# Mutating a helical minibinder against ribonuclease VapC

The starting design was a 93-residue helical minibinder, with its second and third helices laid across the strands, helices and loops of one face of ribonuclease VapC from Halobacteria. Every structure and outcome here was computed, and no binding was measured.

Target sequence: MFLDTSAIIAYQQGDERAVEYLDDGRPWYTSTICAFEYINGRLGSGETDVLAVRQEFSDVQTLDLNEPIAVEAARLQDEIMTDGGRLATADMLVAATARSTGDELVVADSDFETEVLQTVMEVTNLRK

Starting binder: MSEELRELVRKMLELYLEGKNEEYQEFIQLVHQSEPEVARIIFKAFKKGLKKIGPLEEYKKLSEEEKEKKFEEGMKVAEEYLEEEERRRRRRR

Predicted complex (target, then binder):
Amino acid sequence: MFLDTSAIIAYQQGDERAVEYLDDGRPWYTSTICAFEYINGRLGSGETDVLAVRQEFSDVQTLDLNEPIAVEAARLQDEIMTDGGRLATADMLVAATARSTGDELVVADSDFETEVLQTVMEVTNLRK
Amino acid sequence: MSEELRELVRKMLELYLEGKNEEYQEFIQLVHQSEPEVARIIFKAFKKGLKKIGPLEEYKKLSEEEKEKKFEEGMKVAEEYLEEEERRRRRRR
Repeated sequence: MFLDTSAIIAYQQGDERAVEYLDDGRPWYTSTICAFEYINGRLGSGETDVLAVRQEFSDVQTLDLNEPIAVEAARLQDEIMTDGGRLATADMLVAATARSTGDELVVADSDFETEVLQTVMEVTNLRK
Repeated sequence: MSEELRELVRKMLELYLEGKNEEYQEFIQLVHQSEPEVARIIFKAFKKGLKKIGPLEEYKKLSEEEKEKKFEEGMKVAEEYLEEEERRRRRRR
């Protein structure tokens, strides 16, 4: 399964829906963007042990942003826009990374544009 | 082309199932650098093979002979998927 930042957080917090849904979906993937977003939520002191924070989800494998993914993200965004939708840049890049694995994108965020993205790929939102 | 993809999927399954996590992570990054449709085919074939083999925790409990049998069963499923995708791509030309 491909996990967005919100799904990783929900799993690490012991959310019952997240644990039940994700435990049978190994191996787990995420984007380097999502890895940064998870760590970023723990910043503020200037002394944060960022590698220790990364190790909290060491069983989630990261996939890098690259030019093929950026072009794919643009292609998917162009398609979504014909239906009147548009994802934020980071969300669209994450979605394209997920699509490159052939896995569903799993999110746990009530504000995520789930229905818009479901027009072009498999998305599961644990908060909907 | 099918032969090349088959060897990539075999290697990916070997690294994952043998617990070679650092090599596995490096390998999936190389696959991820491919054209997205090619990468998707490799990842899907890997996942179909892995689904046939079963959970990693159960696989680890098997004898070496049982592991070899399960691995080849998984590779057969993965190869069937790769062959189906090759036929689809040829028809689209």

On binder helix 2, Y24 hydrogen-bonded to target Y29, I28 lay against target strand residues Y29, Q61 and L63, and Q29 and H32 bonded to the target backbone. On helix 3, P36 met target P68 and E72, F43 covered target Y29, L63 and T101, and K47 formed a salt bridge with target D103. Binder Y16, F46 and L50 gathered around P27 in a target loop.

## A39Y

Predicted affinity fell sharply with A39Y. The helix 3 alanine had only grazed target S100, and the mutant could not be placed with confidence. Probably there was too little room for a tyrosine ring. The starting design remained the incumbent.

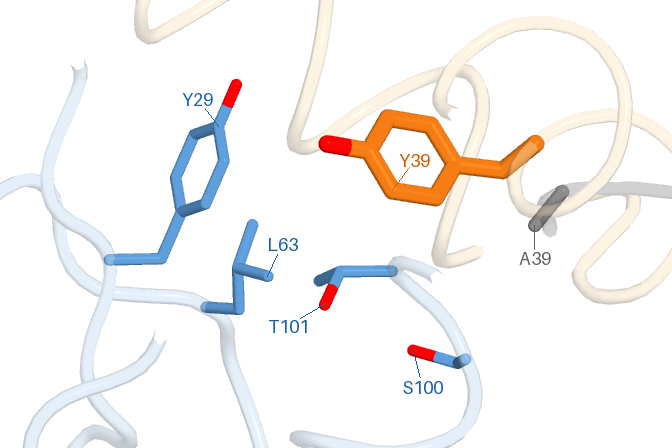
A39Y overlaid on the earlier pose, with the old side chain gray, the new one orange, and target Y29, L63, S100 and T101 blue. In every panel, a dashed line is a polar contact in that particular model; some don't hold up in repeat predictions, and the text doesn't count them.

## Y24F

Y24F increased predicted affinity and became the incumbent. Without its hydroxyl, this helix 2 ring gave up the hydrogen bond to target Y29 and rested against target P27 and Q61, while binder L50 left P27. Nonpolar packing seemed to be worth more here than the polar bond.

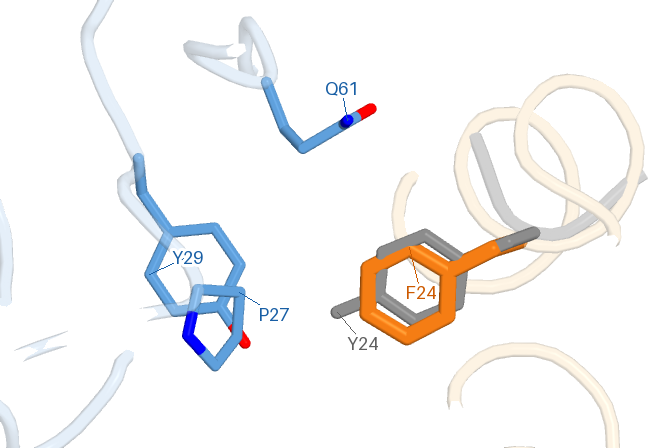
Y24F beside target P27, Y29 and Q61.

## K47R

K47R left predicted affinity about the same and was not kept. Arginine preserved the salt bridge from helix 3 to target D103 and added a hydrogen bond to the target G102 backbone. The shared positive charge may have mattered more than the extra bond.

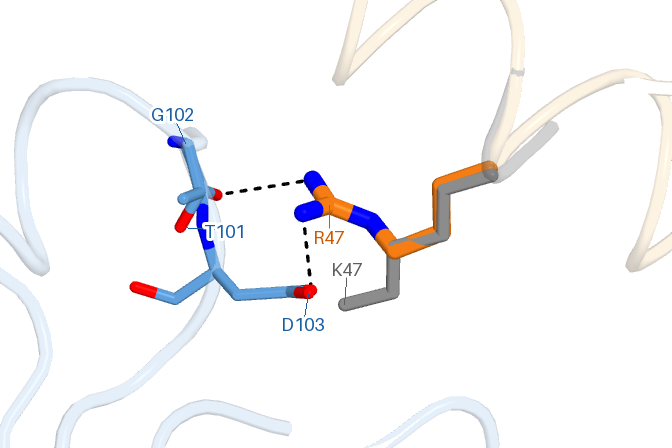
K47R with target T101, G102 and D103.

## N21D and K44R

Together, N21D and K44R were predicted to be harmless but brought no gain, so the incumbent stood. Binder residue 21, on helix 2, still only brushed target Q61, and R44 on helix 3 leaned on target G102 as the lysine had.

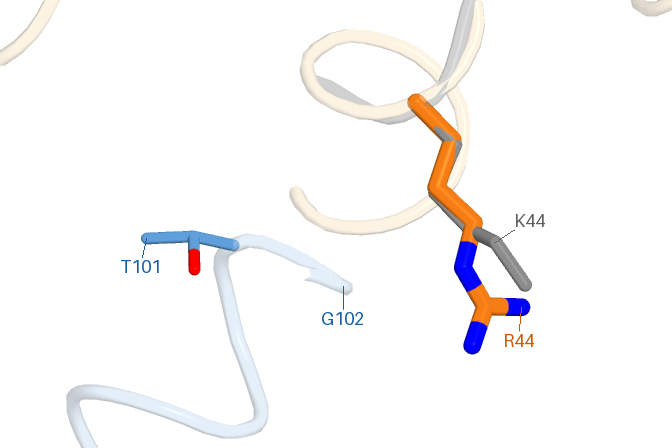
K44R near target T101 and G102.

## Q25N and H32M

The helix 2 pair Q25N and H32M gave a predicted gain, and both were carried forward. The shorter N25 kept a hydrogen bond to the target T62 backbone and added one to target Q61. M32 lost histidine's bonds to target S100 and the D64 backbone, but extended its packing from target L63 and I69 to S100 and T101, and its backbone still bonded to target N66.

A flexible, nonpolar methionine plausibly suited this partly hydrophobic patch, though neither mutation could be credited alone. The gain came despite lost packing of binder I28 on target Q61 and binder K47 on target D103.

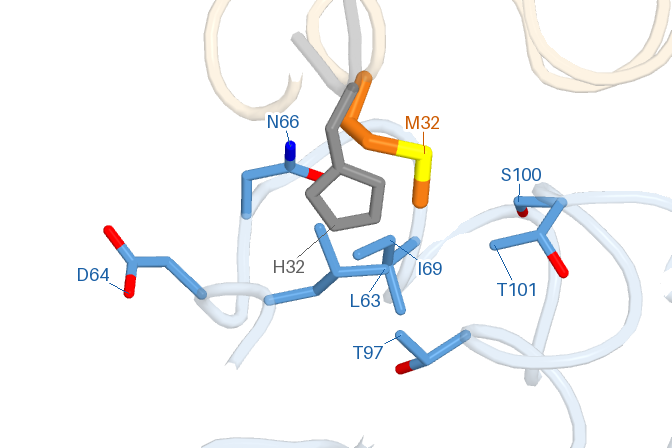
H32M among target L63, D64, N66, I69, T97, S100 and T101.

## F24L

With F24L, predicted affinity was far lower. The incumbent's phenylalanine lay against target Y29 and Q61, whereas leucine scarcely reached Y29. Binder N25 also lost its hydrogen bonds, and I28 came off target L63, suggesting that the broad ring helped seat this stretch of helix 2.

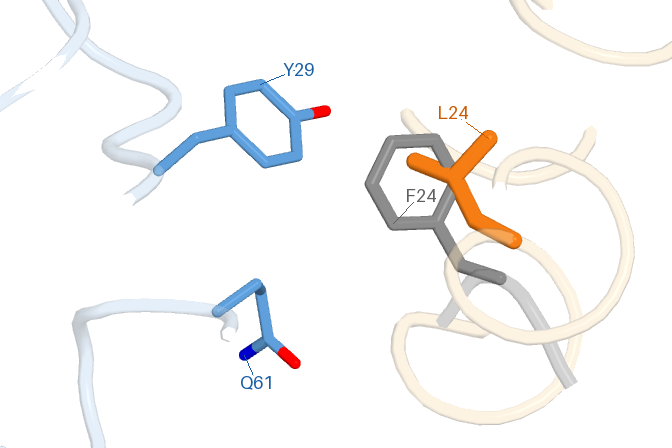
F24L next to target Y29 and Q61.

## F43L

F43L decreased predicted affinity. On helix 3, leucine still touched target T101 but no longer target Y29, and binder F24 also exchanged Y29 for target P27. The smaller side chain apparently left the target tyrosine less well covered.

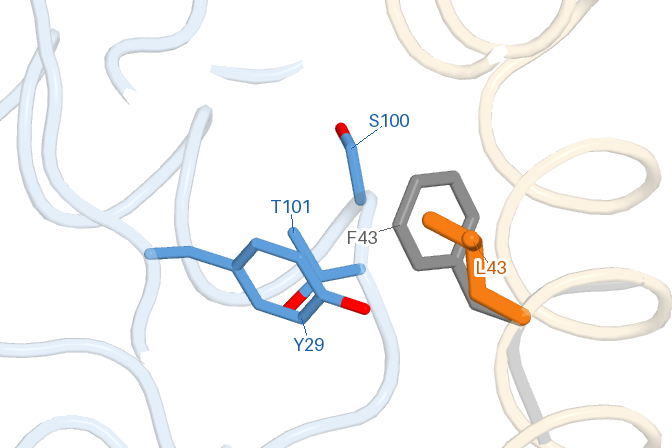
F43L with target Y29, S100 and T101.

## F43L and K47V

Combining F43L with K47V produced a large predicted loss, with no reliable binding pose. Valine could not replace lysine's salt bridge to target D103, which may explain why this mutant fared worse than F43L alone.

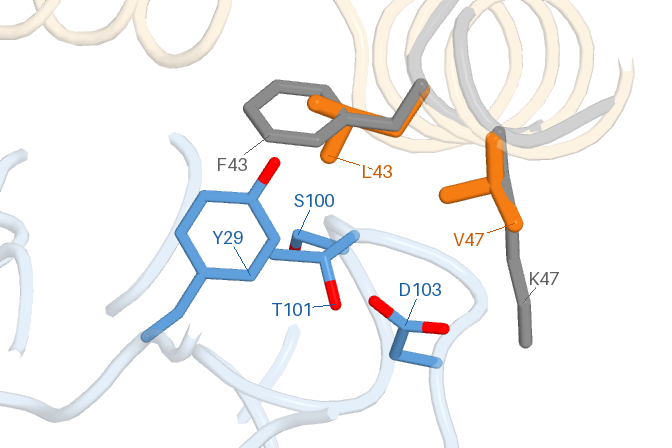
F43L and K47V superposed on the earlier pose, with target Y29, S100, T101 and D103.

## F43R

F43R was predicted to be very harmful. The phenylalanine had sat against target Y29 and T101, and the mutant's placement was too uncertain to interpret. Burying a charge where the ring had been was probably costly.

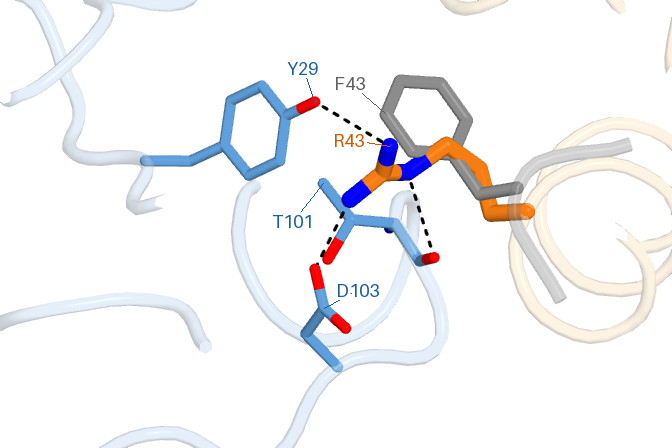
F43R near target Y29, T101 and D103.

## I28D and P36L

Predicted affinity dropped steeply with I28D and P36L. On helix 2, D28 still touched target Y29 and now hydrogen-bonded to it, but lost isoleucine's contact with target L63. On helix 3, L36 kept target E72 and traded P68 for S100. Elsewhere, binder M32 and K44 left target T101 and G102, while binder F24 and K47 gained packing on target P27 and D103. A carboxylate on a hydrophobic surface was a likely liability, but the two mutations were not separated.

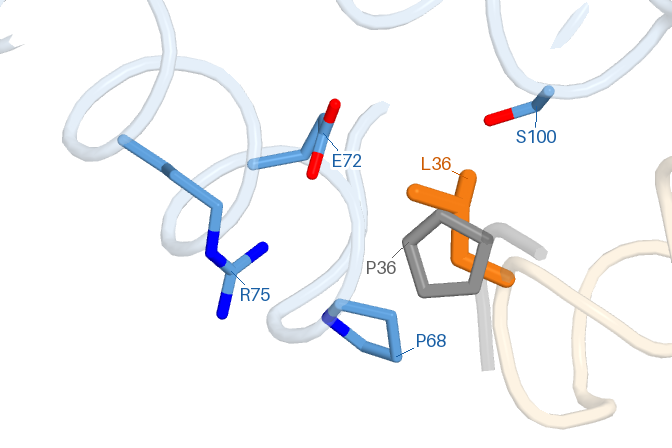
P36L with target P68, E72, R75 and S100.

## Q29N

Q29N was predicted to be helpful, and this mutant became the incumbent. Like glutamine, the helix 2 asparagine bonded to the backbone of target T62 and D64 and lay against L63 and D64, so its own contacts did not explain the gain. Binder I28 regained target Q61, perhaps because the shorter amide let the helix settle closer.

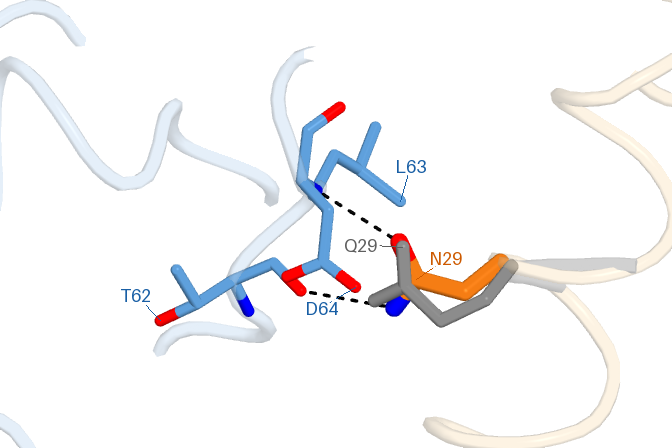
Q29N alongside target T62, L63 and D64.

## M32N and K44F

A large predicted loss followed M32N and K44F. N32 kept the backbone bond to target N66 and gained a hydrogen bond to target S100, but surrendered methionine's packing on target L63, I69, S100 and T101. F44 hardly reached target G102, where lysine had rested, and binder L50 returned to target P27. The lost methionine packing was a plausible cause, although K44F may have contributed.

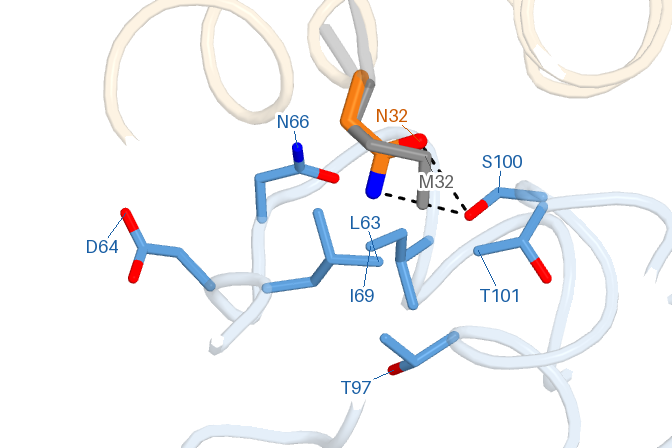
M32N amid target L63, D64, N66, I69, T97, S100 and T101.

## F43Y

F43Y greatly decreased predicted affinity, and no trustworthy pose emerged. Only a hydroxyl had been added to the ring that met target Y29 and T101, so the site may have lacked either room or a partner for it.

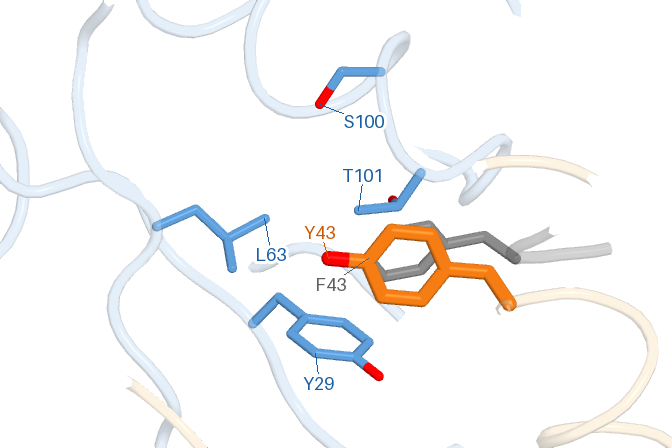
F43Y beside target Y29, L63, S100 and T101.

## F43R in the Q29N background

Made again in the incumbent carrying Q29N, F43R still gave much lower predicted affinity. The complex was again uncertain, consistent with arginine being a poor substitute for a nonpolar ring against target Y29 and T101.

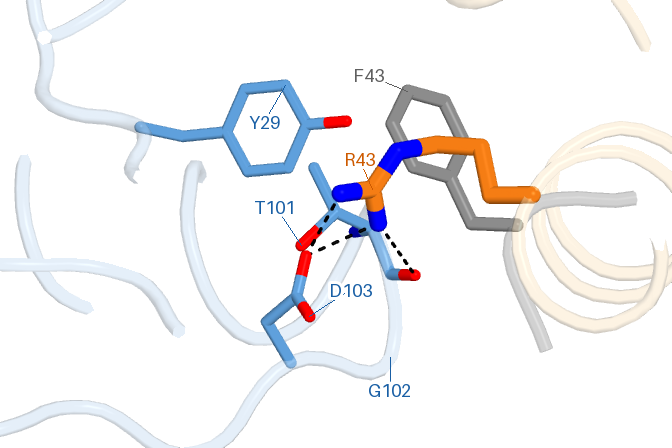
F43R with target Y29, T101, G102 and D103.

## P36I and R40Y

The helix 3 mutations P36I and R40Y were jointly predicted to be harmful. I36 retained proline's contacts with target P68 and E72. Y40 kept the main-chain bond to target S100 and the contact with G102, but lost arginine's salt bridge to target E72, while binder M32 slipped off target T101. These losses may have outweighed any relief from removing a positive charge near target R99, though replacing the proline could also have mattered.

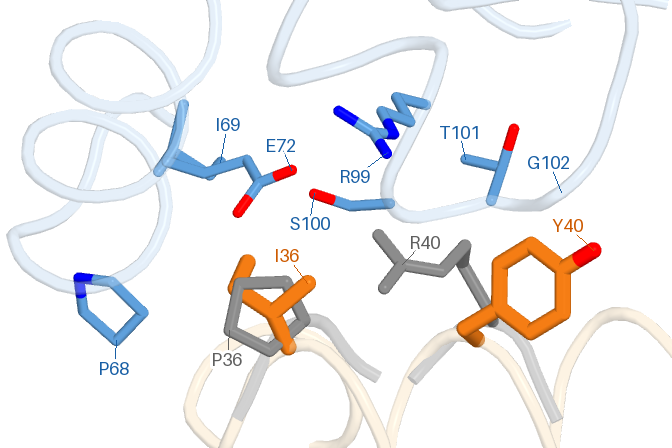
P36I and R40Y with target P68, I69, E72, R99, S100, T101 and G102.

## N25M

Predicted affinity was lower with N25M. Methionine lay against target Q61 and T62 without asparagine's hydrogen bonds to them, and binder I28 lost target Q61. This exposed strand backbone seemed to prefer a polar partner.

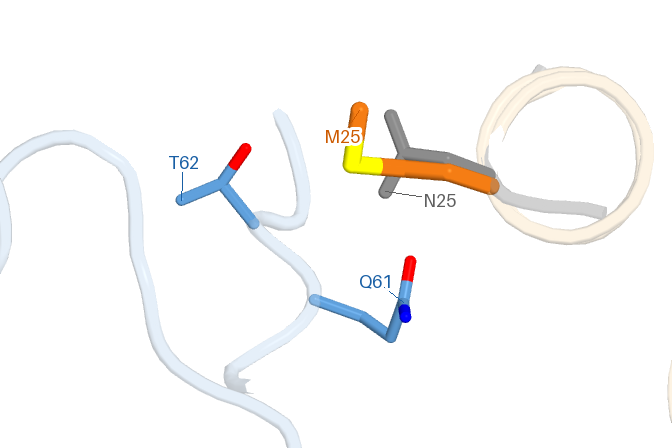
N25M beside target Q61 and T62.

## N25E

N25E made little difference to predicted affinity and was not adopted. Glutamate kept a hydrogen bond to the target T62 backbone but merely touched target Q61, which binder I28 again lost. Set beside N25M, this suggested that the backbone bond was the more important one.

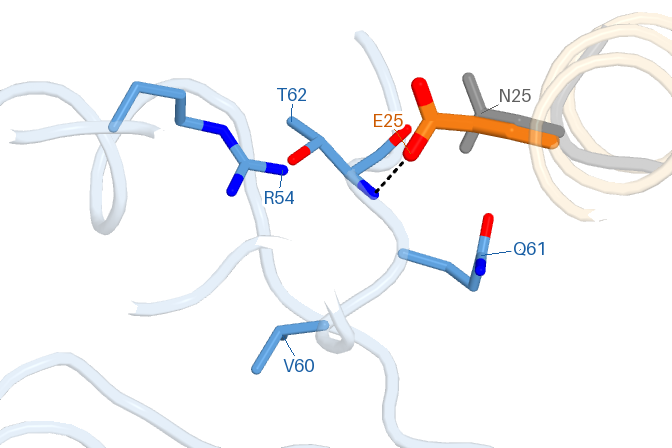
N25E near target R54, V60, Q61 and T62.

## The best design and what VapC wants

The best design carried Y24F, Q25N, Q29N and H32M. Its predicted affinity was far higher than at the start, and its interface was modelled with confidence.

Final binder: MSEELRELVRKMLELYLEGKNEEFNEFINLVMQSEPEVARIIFKAFKKGLKKIGPLEEYKKLSEEEKEKKFEEGMKVAEEYLEEEERRRRRRR

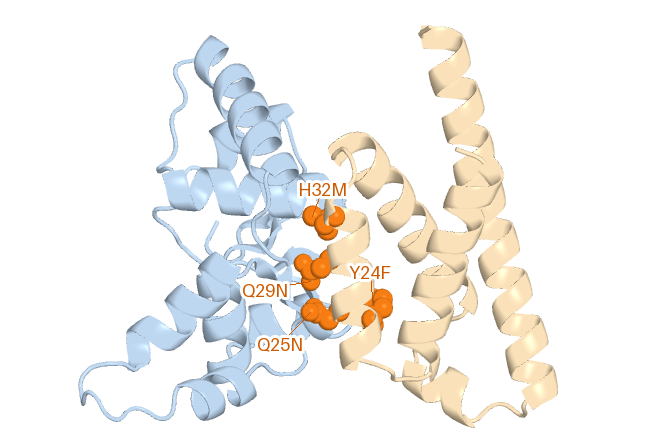
The whole final complex, with the target pale blue, the binder pale orange and the side chains changed from the start as orange spheres.

The predictions favored a nonpolar center on the binder: phenylalanines at 24 and 43 against target Y29, isoleucine at 28 over the target strands, and methionine at 32 reaching target L63, I69, S100 and T101. The evidence for 28 and 32 came only from paired mutations. Beside this center, they favored side chains that hydrogen-bond to the target backbone at T62 and D64, with asparagine at binder position 29 and asparagine or glutamate at 25. Lysine or arginine at binder position 47 suited target D103, and arginine at 40 probably suited target E72.

The predictions argued against tyrosine in place of the small binder A39, leucine in place of either central phenylalanine, and methionine at 25. Less directly, they disfavored short polar side chains at 28 and 32 and removing the charge at 40 or 47. Binder position 43 accepted none of the replacements tried, not even an added hydroxyl, and was best left as phenylalanine.